# A minibinder against a Frankiaceae methyltransferase

Target sequence: MLAHARALLTSSPAGRTAYLDVDLHDVEKILASDELAETIDLSEPVVLSLVAILHFFPDDQDPYGIVRRLLEAVPAGSHLVVTHATADHTPSMAQMIDAYHSRGIAAQARSADELARFFEGLDMVEPGIQLVNRWRPDPGTPTEMIVPAYGGVGRKN

Starting binder, 64 residues: MNILLIKGSDPEKVIERIRKLYKELGDVSDEKEILKVFGEVVASFLSRSHKFIEENDNESYISF

Predicted structure:
């Protein structure tokens, strides 16, 4: 948390922050919003950051279509940043997903191959899709620890 | 850099969302340690990816 906040503050000391109270399910409302138009210049490259959100969008909600629509709205040179829950290395993730389903909450863990579909057509920033602690780690990061999420960064060509 | 935050995407809400996903295993001590470290690792991933992407200072950020 602190490192993320520090990075944002360092990179935009003169910029503005705006809030839009619209759920990602309504992607067209987000793209048509006054808040976006007044805050973001979509003629210049942007970063689309989807962190720990897409696993609440099972395949029947077409999250691939949602991400594709967002990418269509941004120019070449823009980046897609995603983290996603996975059960590939963590059997307990499947139990957590089942618990969400028993409460009527939609959720779906995805494999590395399924996650790669969100990045289809993009140039992947090396090392591609990795467990989040193994993606360009800082020195001293516990890279042998299994964490239940992948991360990746793709650039729109 | 300008920033647009969509519903629930501020950094504290993102970490809370991650912790909520895993809380069903809540009292297993290894799971508690993983959840604590996981939030910091995800936040660090965001910082690391942002640093790499920032090849120019003007790139704006839309967080979902």
């Amino acid at each position: 948390m602190l490192a993320h906040a520090r990075a944002l503050l360092t990179s935009s000391p003169a910029g503005r922050t705006a809030y839009l109270d619209v759920d990602l399910h309504d992607v067209e409302k987000i793209l048509a919003s006054d808040e976006l138009a007044e805050t973001i210049d979509l003629s210049e490259p942007v970063v689309l950051s989807l962190v720990a959100i897409l696993h609440f969008f099972p395949d029947d909600q077409d999250p691939y279509g949602i991400v594709r629509r967002l990418l269509e709205a941004v120019p070449a040179g823009s980046h897609l940043v995603v983290t996603h829950a996975t059960a590939d290395h963590t059997p307990s993730m499947a139990q957590m997903i089942d618990a969400y389903h028993s409460r009527g909450i939609a959720a779906q863990a995805r494999s590395a191959d399924e996650l790669a579909r969100f990045f289809e057509g993009l140039d992947m920033v090396e090392p591609g899709i990795q467990l989040v602690n193994r993606w360009r780690p800082d020195p001293g990061t516990p890279t042998e620890m299994i964490v239940p999420a992948y991360g990746g960064v793709g650039r729109k060509n | 850099m300008n920033i647009l935050l969509i519903k629930g995407s501020d950094p504290e809400k993102v970490i809370e969302r991650i912790r909520k996903l895993y809380k069903e295993l809540g009292d297993v001590s290894d799971e508690k340690e993983i959840l604590k470290v996981f939030g910091e690792v995800v936040a660090s991933f965001l910082s690391r990816s942002h640093k790499f992407i920032e090849e120019n200072d003007n790139e704006s950020y839309i967080s979902f």

The site spans the target's strands around R16–V22 and V47–V51, a helical face around M96–R103, and a patch around V132–P148. The binder meets it with two strands and two helices. All structures and binding outcomes here are computer predictions rather than measurements.

Each candidate is compared with the template, the best design so far. Replaced residues belong to the binder, and the residues they contact belong to the target.

## The strand edges

Q: I6, in the first strand, rests against L20 and I30. What is the predicted binding consequence of I6S?

A: Reduced binding, with no reliable pose. Small, polar serine probably cannot cover this hydrophobic patch. The template stays.

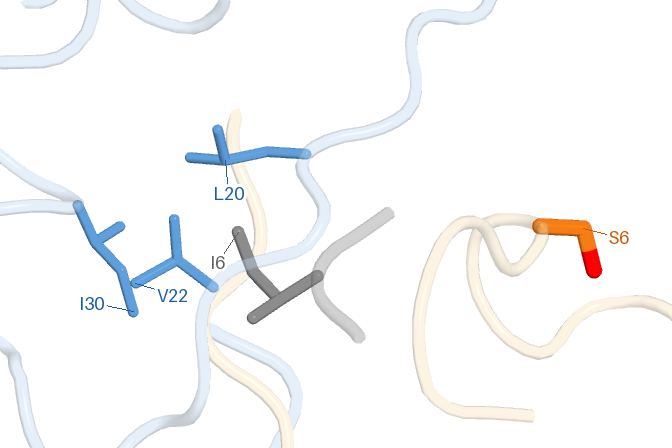
I6S overlaid near L20, V22 and I30, with the old side chain gray, the new one orange and target residues blue. In every panel, a dashed line is a polar contact in that particular model; only those that persist from model to model count as bonds in the text.

Q: I53, in the second helix, touches V47 and H79. With I6A/I53T, is the binder predicted to become less sticky?

A: Yes, less sticky, and its placement is uncertain. Shrinking I6 again is a plausible cause, though the pair cannot be separated.

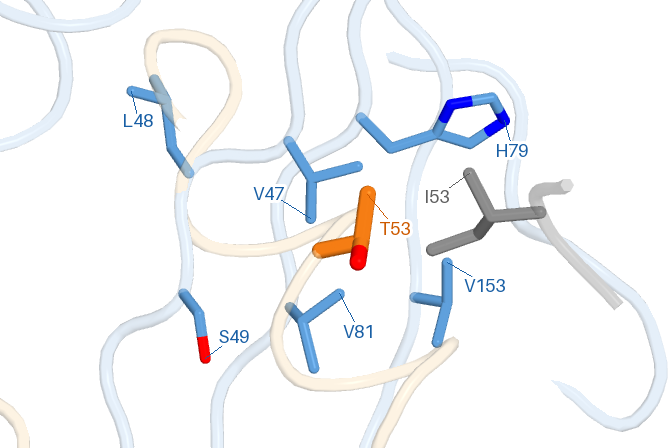
I53T overlaid near target V47, H79 and V153.

Q: N2 hydrogen-bonds to the backbone of R16 and T39, while I62 pairs with V47 and S49 and touches I40 and L48. Does N2F/I62L lose predicted affinity?

A: Yes, and no dependable pose emerges. Phenylalanine lacks asparagine's hydrogen-bonding group and leucine favors strands less than isoleucine, so either could be responsible.

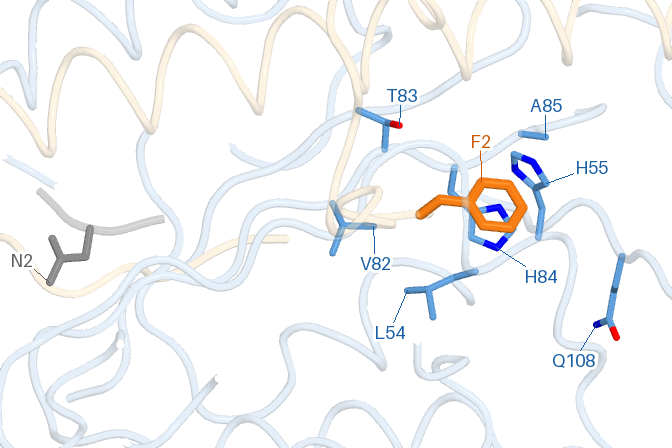
N2F overlaid near target L54, H55 and T83.

## The second helix and the flanking strands

Q: F38 lies against P148 and A149, and V41 against V132. Does F38L/V41F compromise predicted recognition?

A: No, recognition improves, and this becomes the template. The pose shifts: L38 keeps P148, while F41 reaches N133, P142, M145 and V147. The ring plausibly fills a largely nonpolar recess, though neither replacement is tested alone.

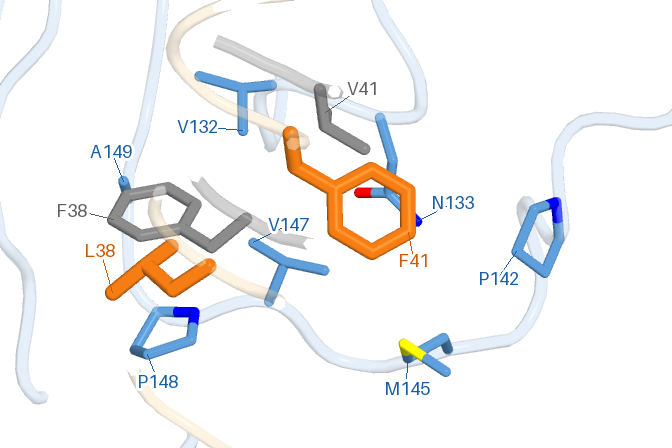
F38L/V41F near target P142, M145, V147 and P148.

Q: K7 now shares a backbone hydrogen bond with T10, and F52 touches V125, W135 and R136. How is K7L/F52G predicted to affect binding?

A: Binding is greatly reduced, with no trustworthy pose. Glycine removes the ring and tends to destabilize helices, although K7L may contribute.

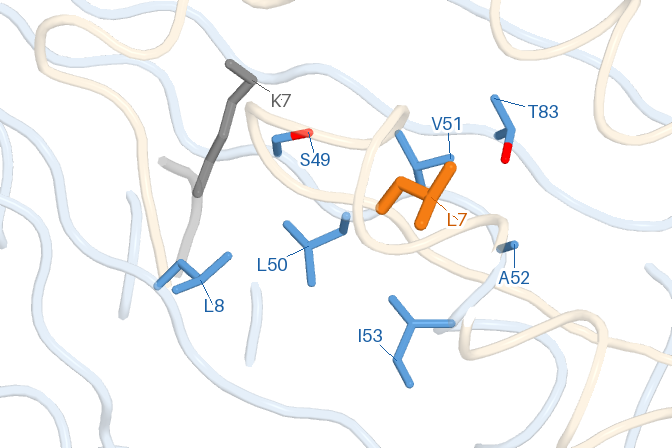
K7L overlaid near target L50, V51 and A52.

Q: N2 now only grazes A3 and D21, and loop residue N58 hydrogen-bonds to H79. Is N2R/N58V expected to be less sticky?

A: No, stickier, and both replacements enter the template. In another shifted pose, R2 lies along Y19 and V58 meets P45, V46 and V47. Valine seems suited to that nonpolar stretch, but the pair shares the credit.

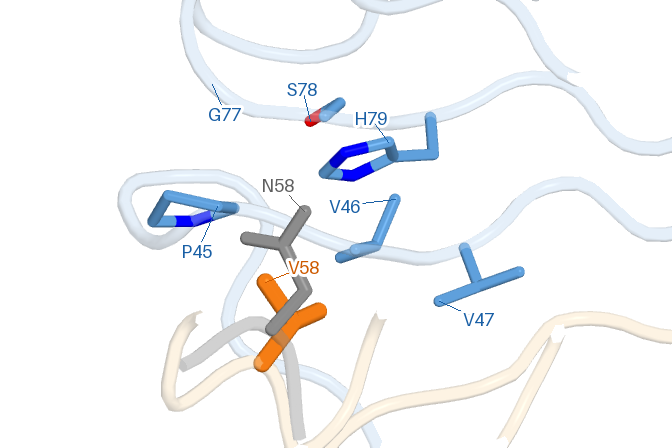
N58V near target P45, V46, V47 and H79.

## The first helix and nearby positions

Q: V28 makes a backbone hydrogen bond to R103. Does V28K lose predicted affinity?

A: Yes, affinity falls. K28 holds no lasting contact, and binder L25 loses F56. Repulsion between lysine and the target's arginine is one possibility.

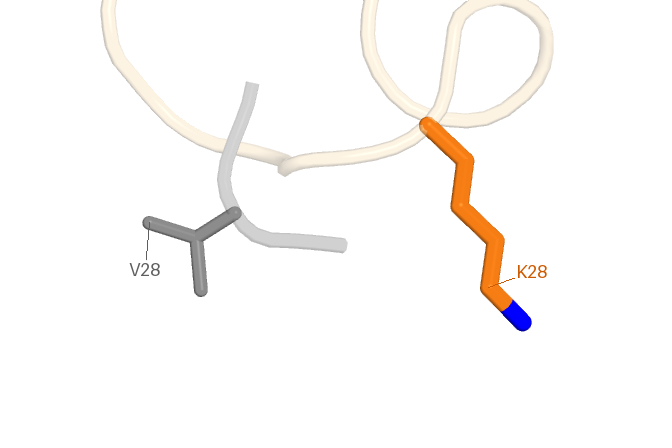
V28K in overlay, with no target residue close enough to draw.

Q: S9 has no stable partner, and Y22 touches A52. Does S9L/Y22W compromise modelled recognition?

A: Yes, severely. The pose moves, binder L9 just brushes target L9, W22 has no stable partner, and the first strand loses contacts with R16, E35 and T39. Tryptophan may be too bulky here, though it is not tested alone.

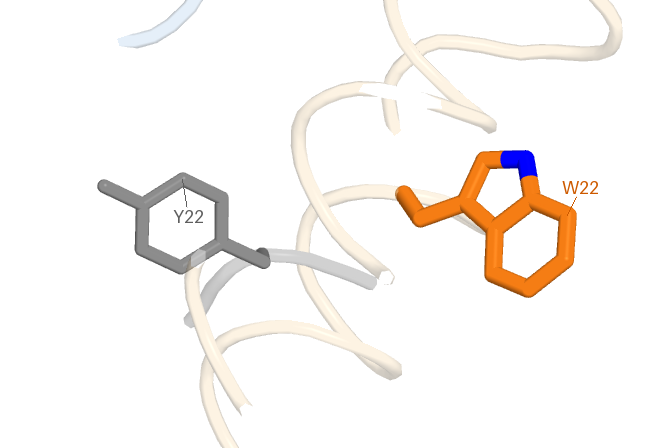
Y22W in overlay, with no target residue close enough to draw.

Q: K7 now pairs with the backbone of R16, and L38 touches P148. What does the prediction give for K7W/L38D?

A: Greatly reduced binding and no settled pose. Aspartate puts a charge against a nonpolar proline, which is probably costly. Losing the lysine may also matter.

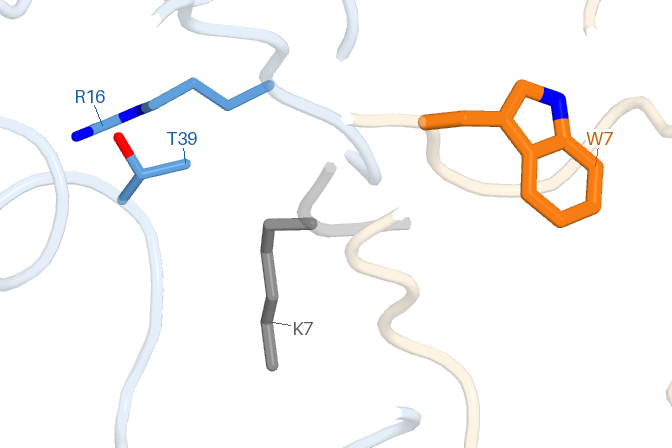
K7W overlaid near target R16 and T39.

Q: Loop residue D10 has no persistent partner. Is D10L predicted to make the binder less sticky?

A: No, stickier, and it joins the template. L10 has no persistent partner either, so its contacts do not explain the gain. Elsewhere, binder V28 picks up Y100 and binder R48 loses D138.

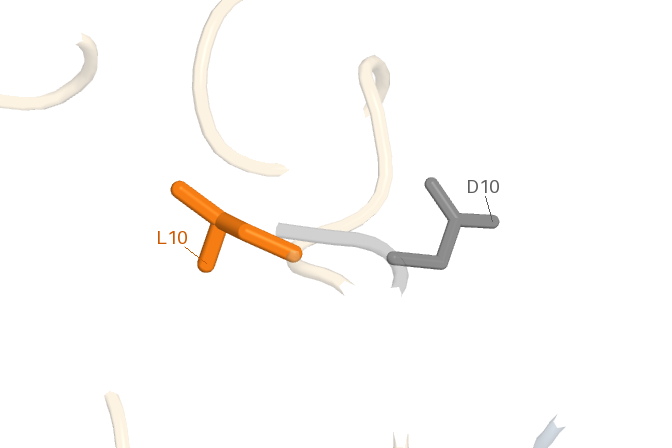
D10L, with no target residue close enough to draw.

## Along the second helix and its loops

Q: E31 touches M96, and I53 touches V47, H79 and V153. Does E31R/I53T lose computed affinity?

A: No, it gains affinity and becomes the template. R31 keeps M96 and adds a hydrogen bond to Q95, perhaps through its longer reach. T53 retains V47 and H79. Threonine is thus compatible with a gain, pointing to I6A in the earlier pairing, although the pose has since changed.

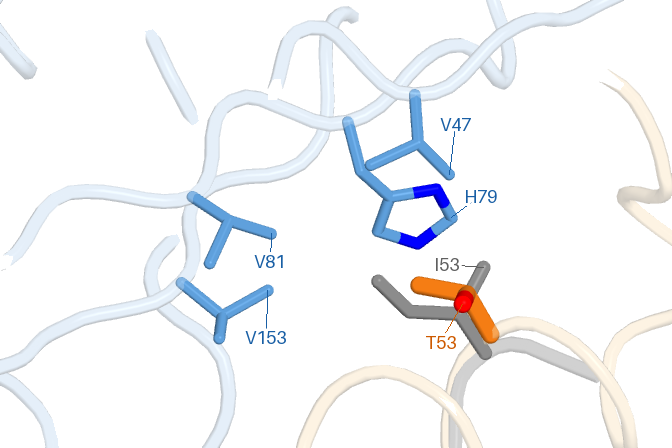
I53T near target V47, H79 and V153.

Q: H50 makes no regular contact. Does H50F compromise predicted recognition?

A: Yes, it does. F50 reaches V47 and S49, but the binder's first helix loses contacts with F56 and Y100. The new ring may nudge that helix away.

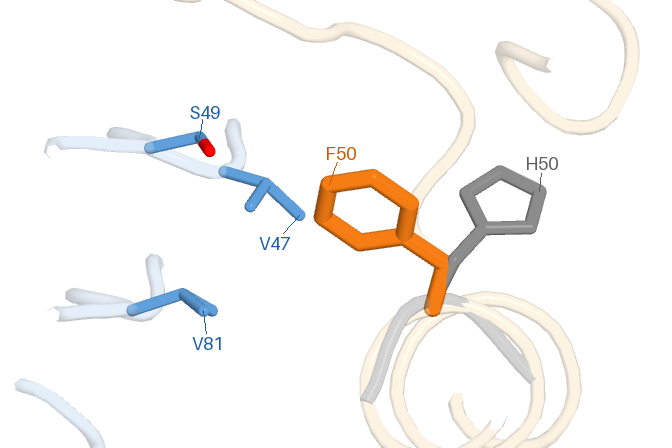
H50F near target V47, S49 and V81.

Q: S63, in the second strand, only skims S49. What is the predicted effect of S63Y?

A: Essentially unaltered binding, so the template stays. Y63 settles against S49 and the binder's ends gain contacts, but binder R2 loses its salt bridge to D21. These changes may cancel.

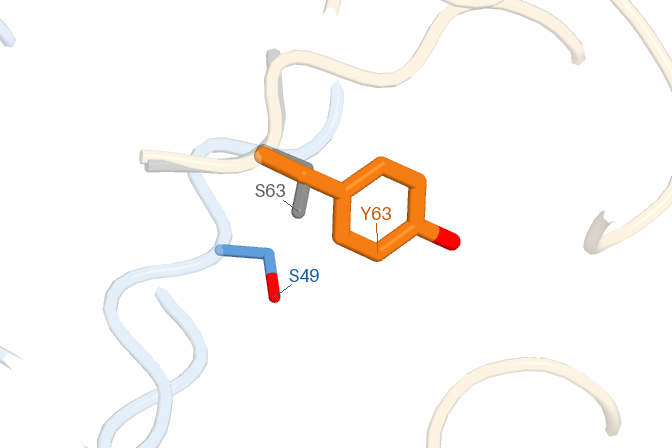
S63Y beside target S49.

Q: Binder S49 touches W135, and T53 touches V47 and H79. Is S49A/T53I expected to be less sticky?

A: Yes, less sticky. Both positions keep their partners, yet the first helix loses contacts with F56, Y100 and I105. The cost may be indirect, and either replacement could cause it.

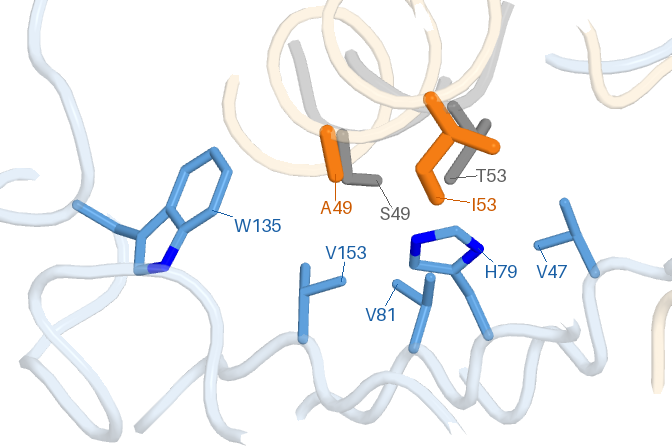
S49A/T53I near target V47, H79 and W135.

Q: N56 has no consistent partner. Does N56E lose predicted affinity?

A: No, affinity is about the same, and the template stays. E56 only brushes H79, probably too lightly to matter.

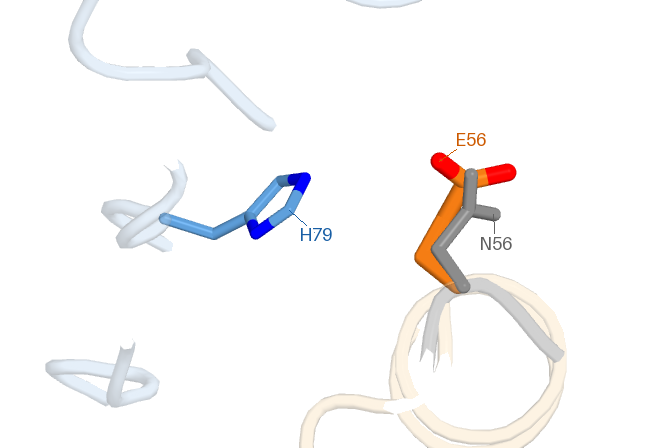
N56E beside target H79.

Q: Neither S9 nor N56 holds a steady contact. Does S9N/N56E compromise modelled recognition?

A: No, recognition is essentially unaffected, and neither is kept. N9 stays unengaged and E56 again skims H79, suggesting that these peripheral positions tolerate polar swaps.

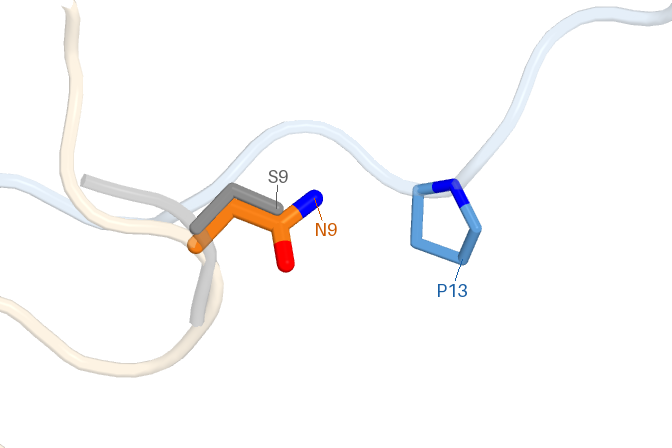
S9N near target P13.

Q: F52 touches V125 and R136, and T53 touches V47 and H79. What binding is predicted for F52V/T53I?

A: Greatly reduced binding. V52 meets W135 and R136 but not V125, while I53 adds V153. Both candidates lacking F52 fare very poorly, suggesting its ring matters, though both carry a second replacement.

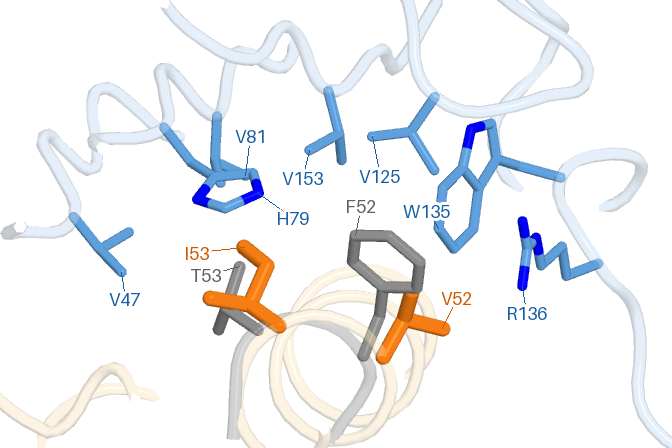
F52V/T53I near target V125, W135, R136 and V153.

## The whole interface

The best design carries N2R/D10L/E31R/F38L/V41F/I53T/N58V. It has a confidently modelled interface and is predicted to bind far better than the start.

Final binder: MRILLIKGSLPEKVIERIRKLYKELGDVSDRKEILKVLGEFVASFLSRSHKFTEENDVESYISF

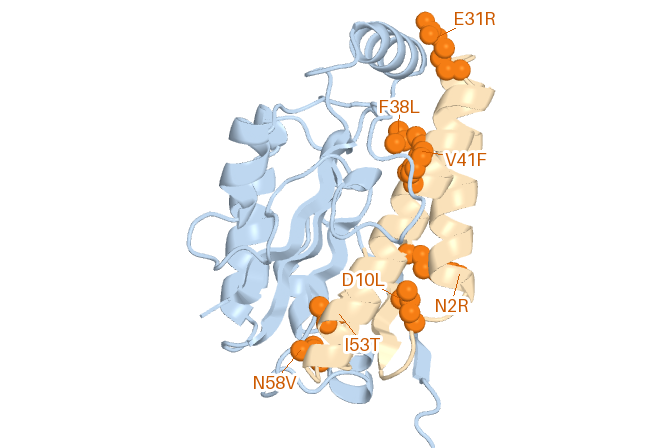
The final complex, with the target pale blue, the binder pale orange and side chains that differ from the start as orange spheres.

The predictions favor a binder that pairs with both target strands: binder I3, L5 and K7 along L20, A18 and R16, and binder S60, I62 and F64 along V47 and S49. Hydrophobic side chains accompany this pairing, including V58 against P45–V47.

On the second helix, they favor leucine at 38 against P148, and phenylalanine at 41 against P142–V147 and at 52 against V125. Threonine suits 53. Binder F45 and R48, never varied, also engage V132 and W135. The first helix offers nonpolar L21, L25 and V28 to the F56 and Y100 face. Arginines at 2 and 31 reach D21 and Q95, and leucine is favored at 10 for unclear reasons.

The predictions disfavor lysine at 28, phenylalanine at 50 and, in the starting pose, a small residue at 6. On evidence from paired replacements only, they also caution against shrinking F52, charging 38, enlarging Y22 or putting a hydrophobic residue at 7. An added contact is no guarantee of better predicted binding when others loosen elsewhere.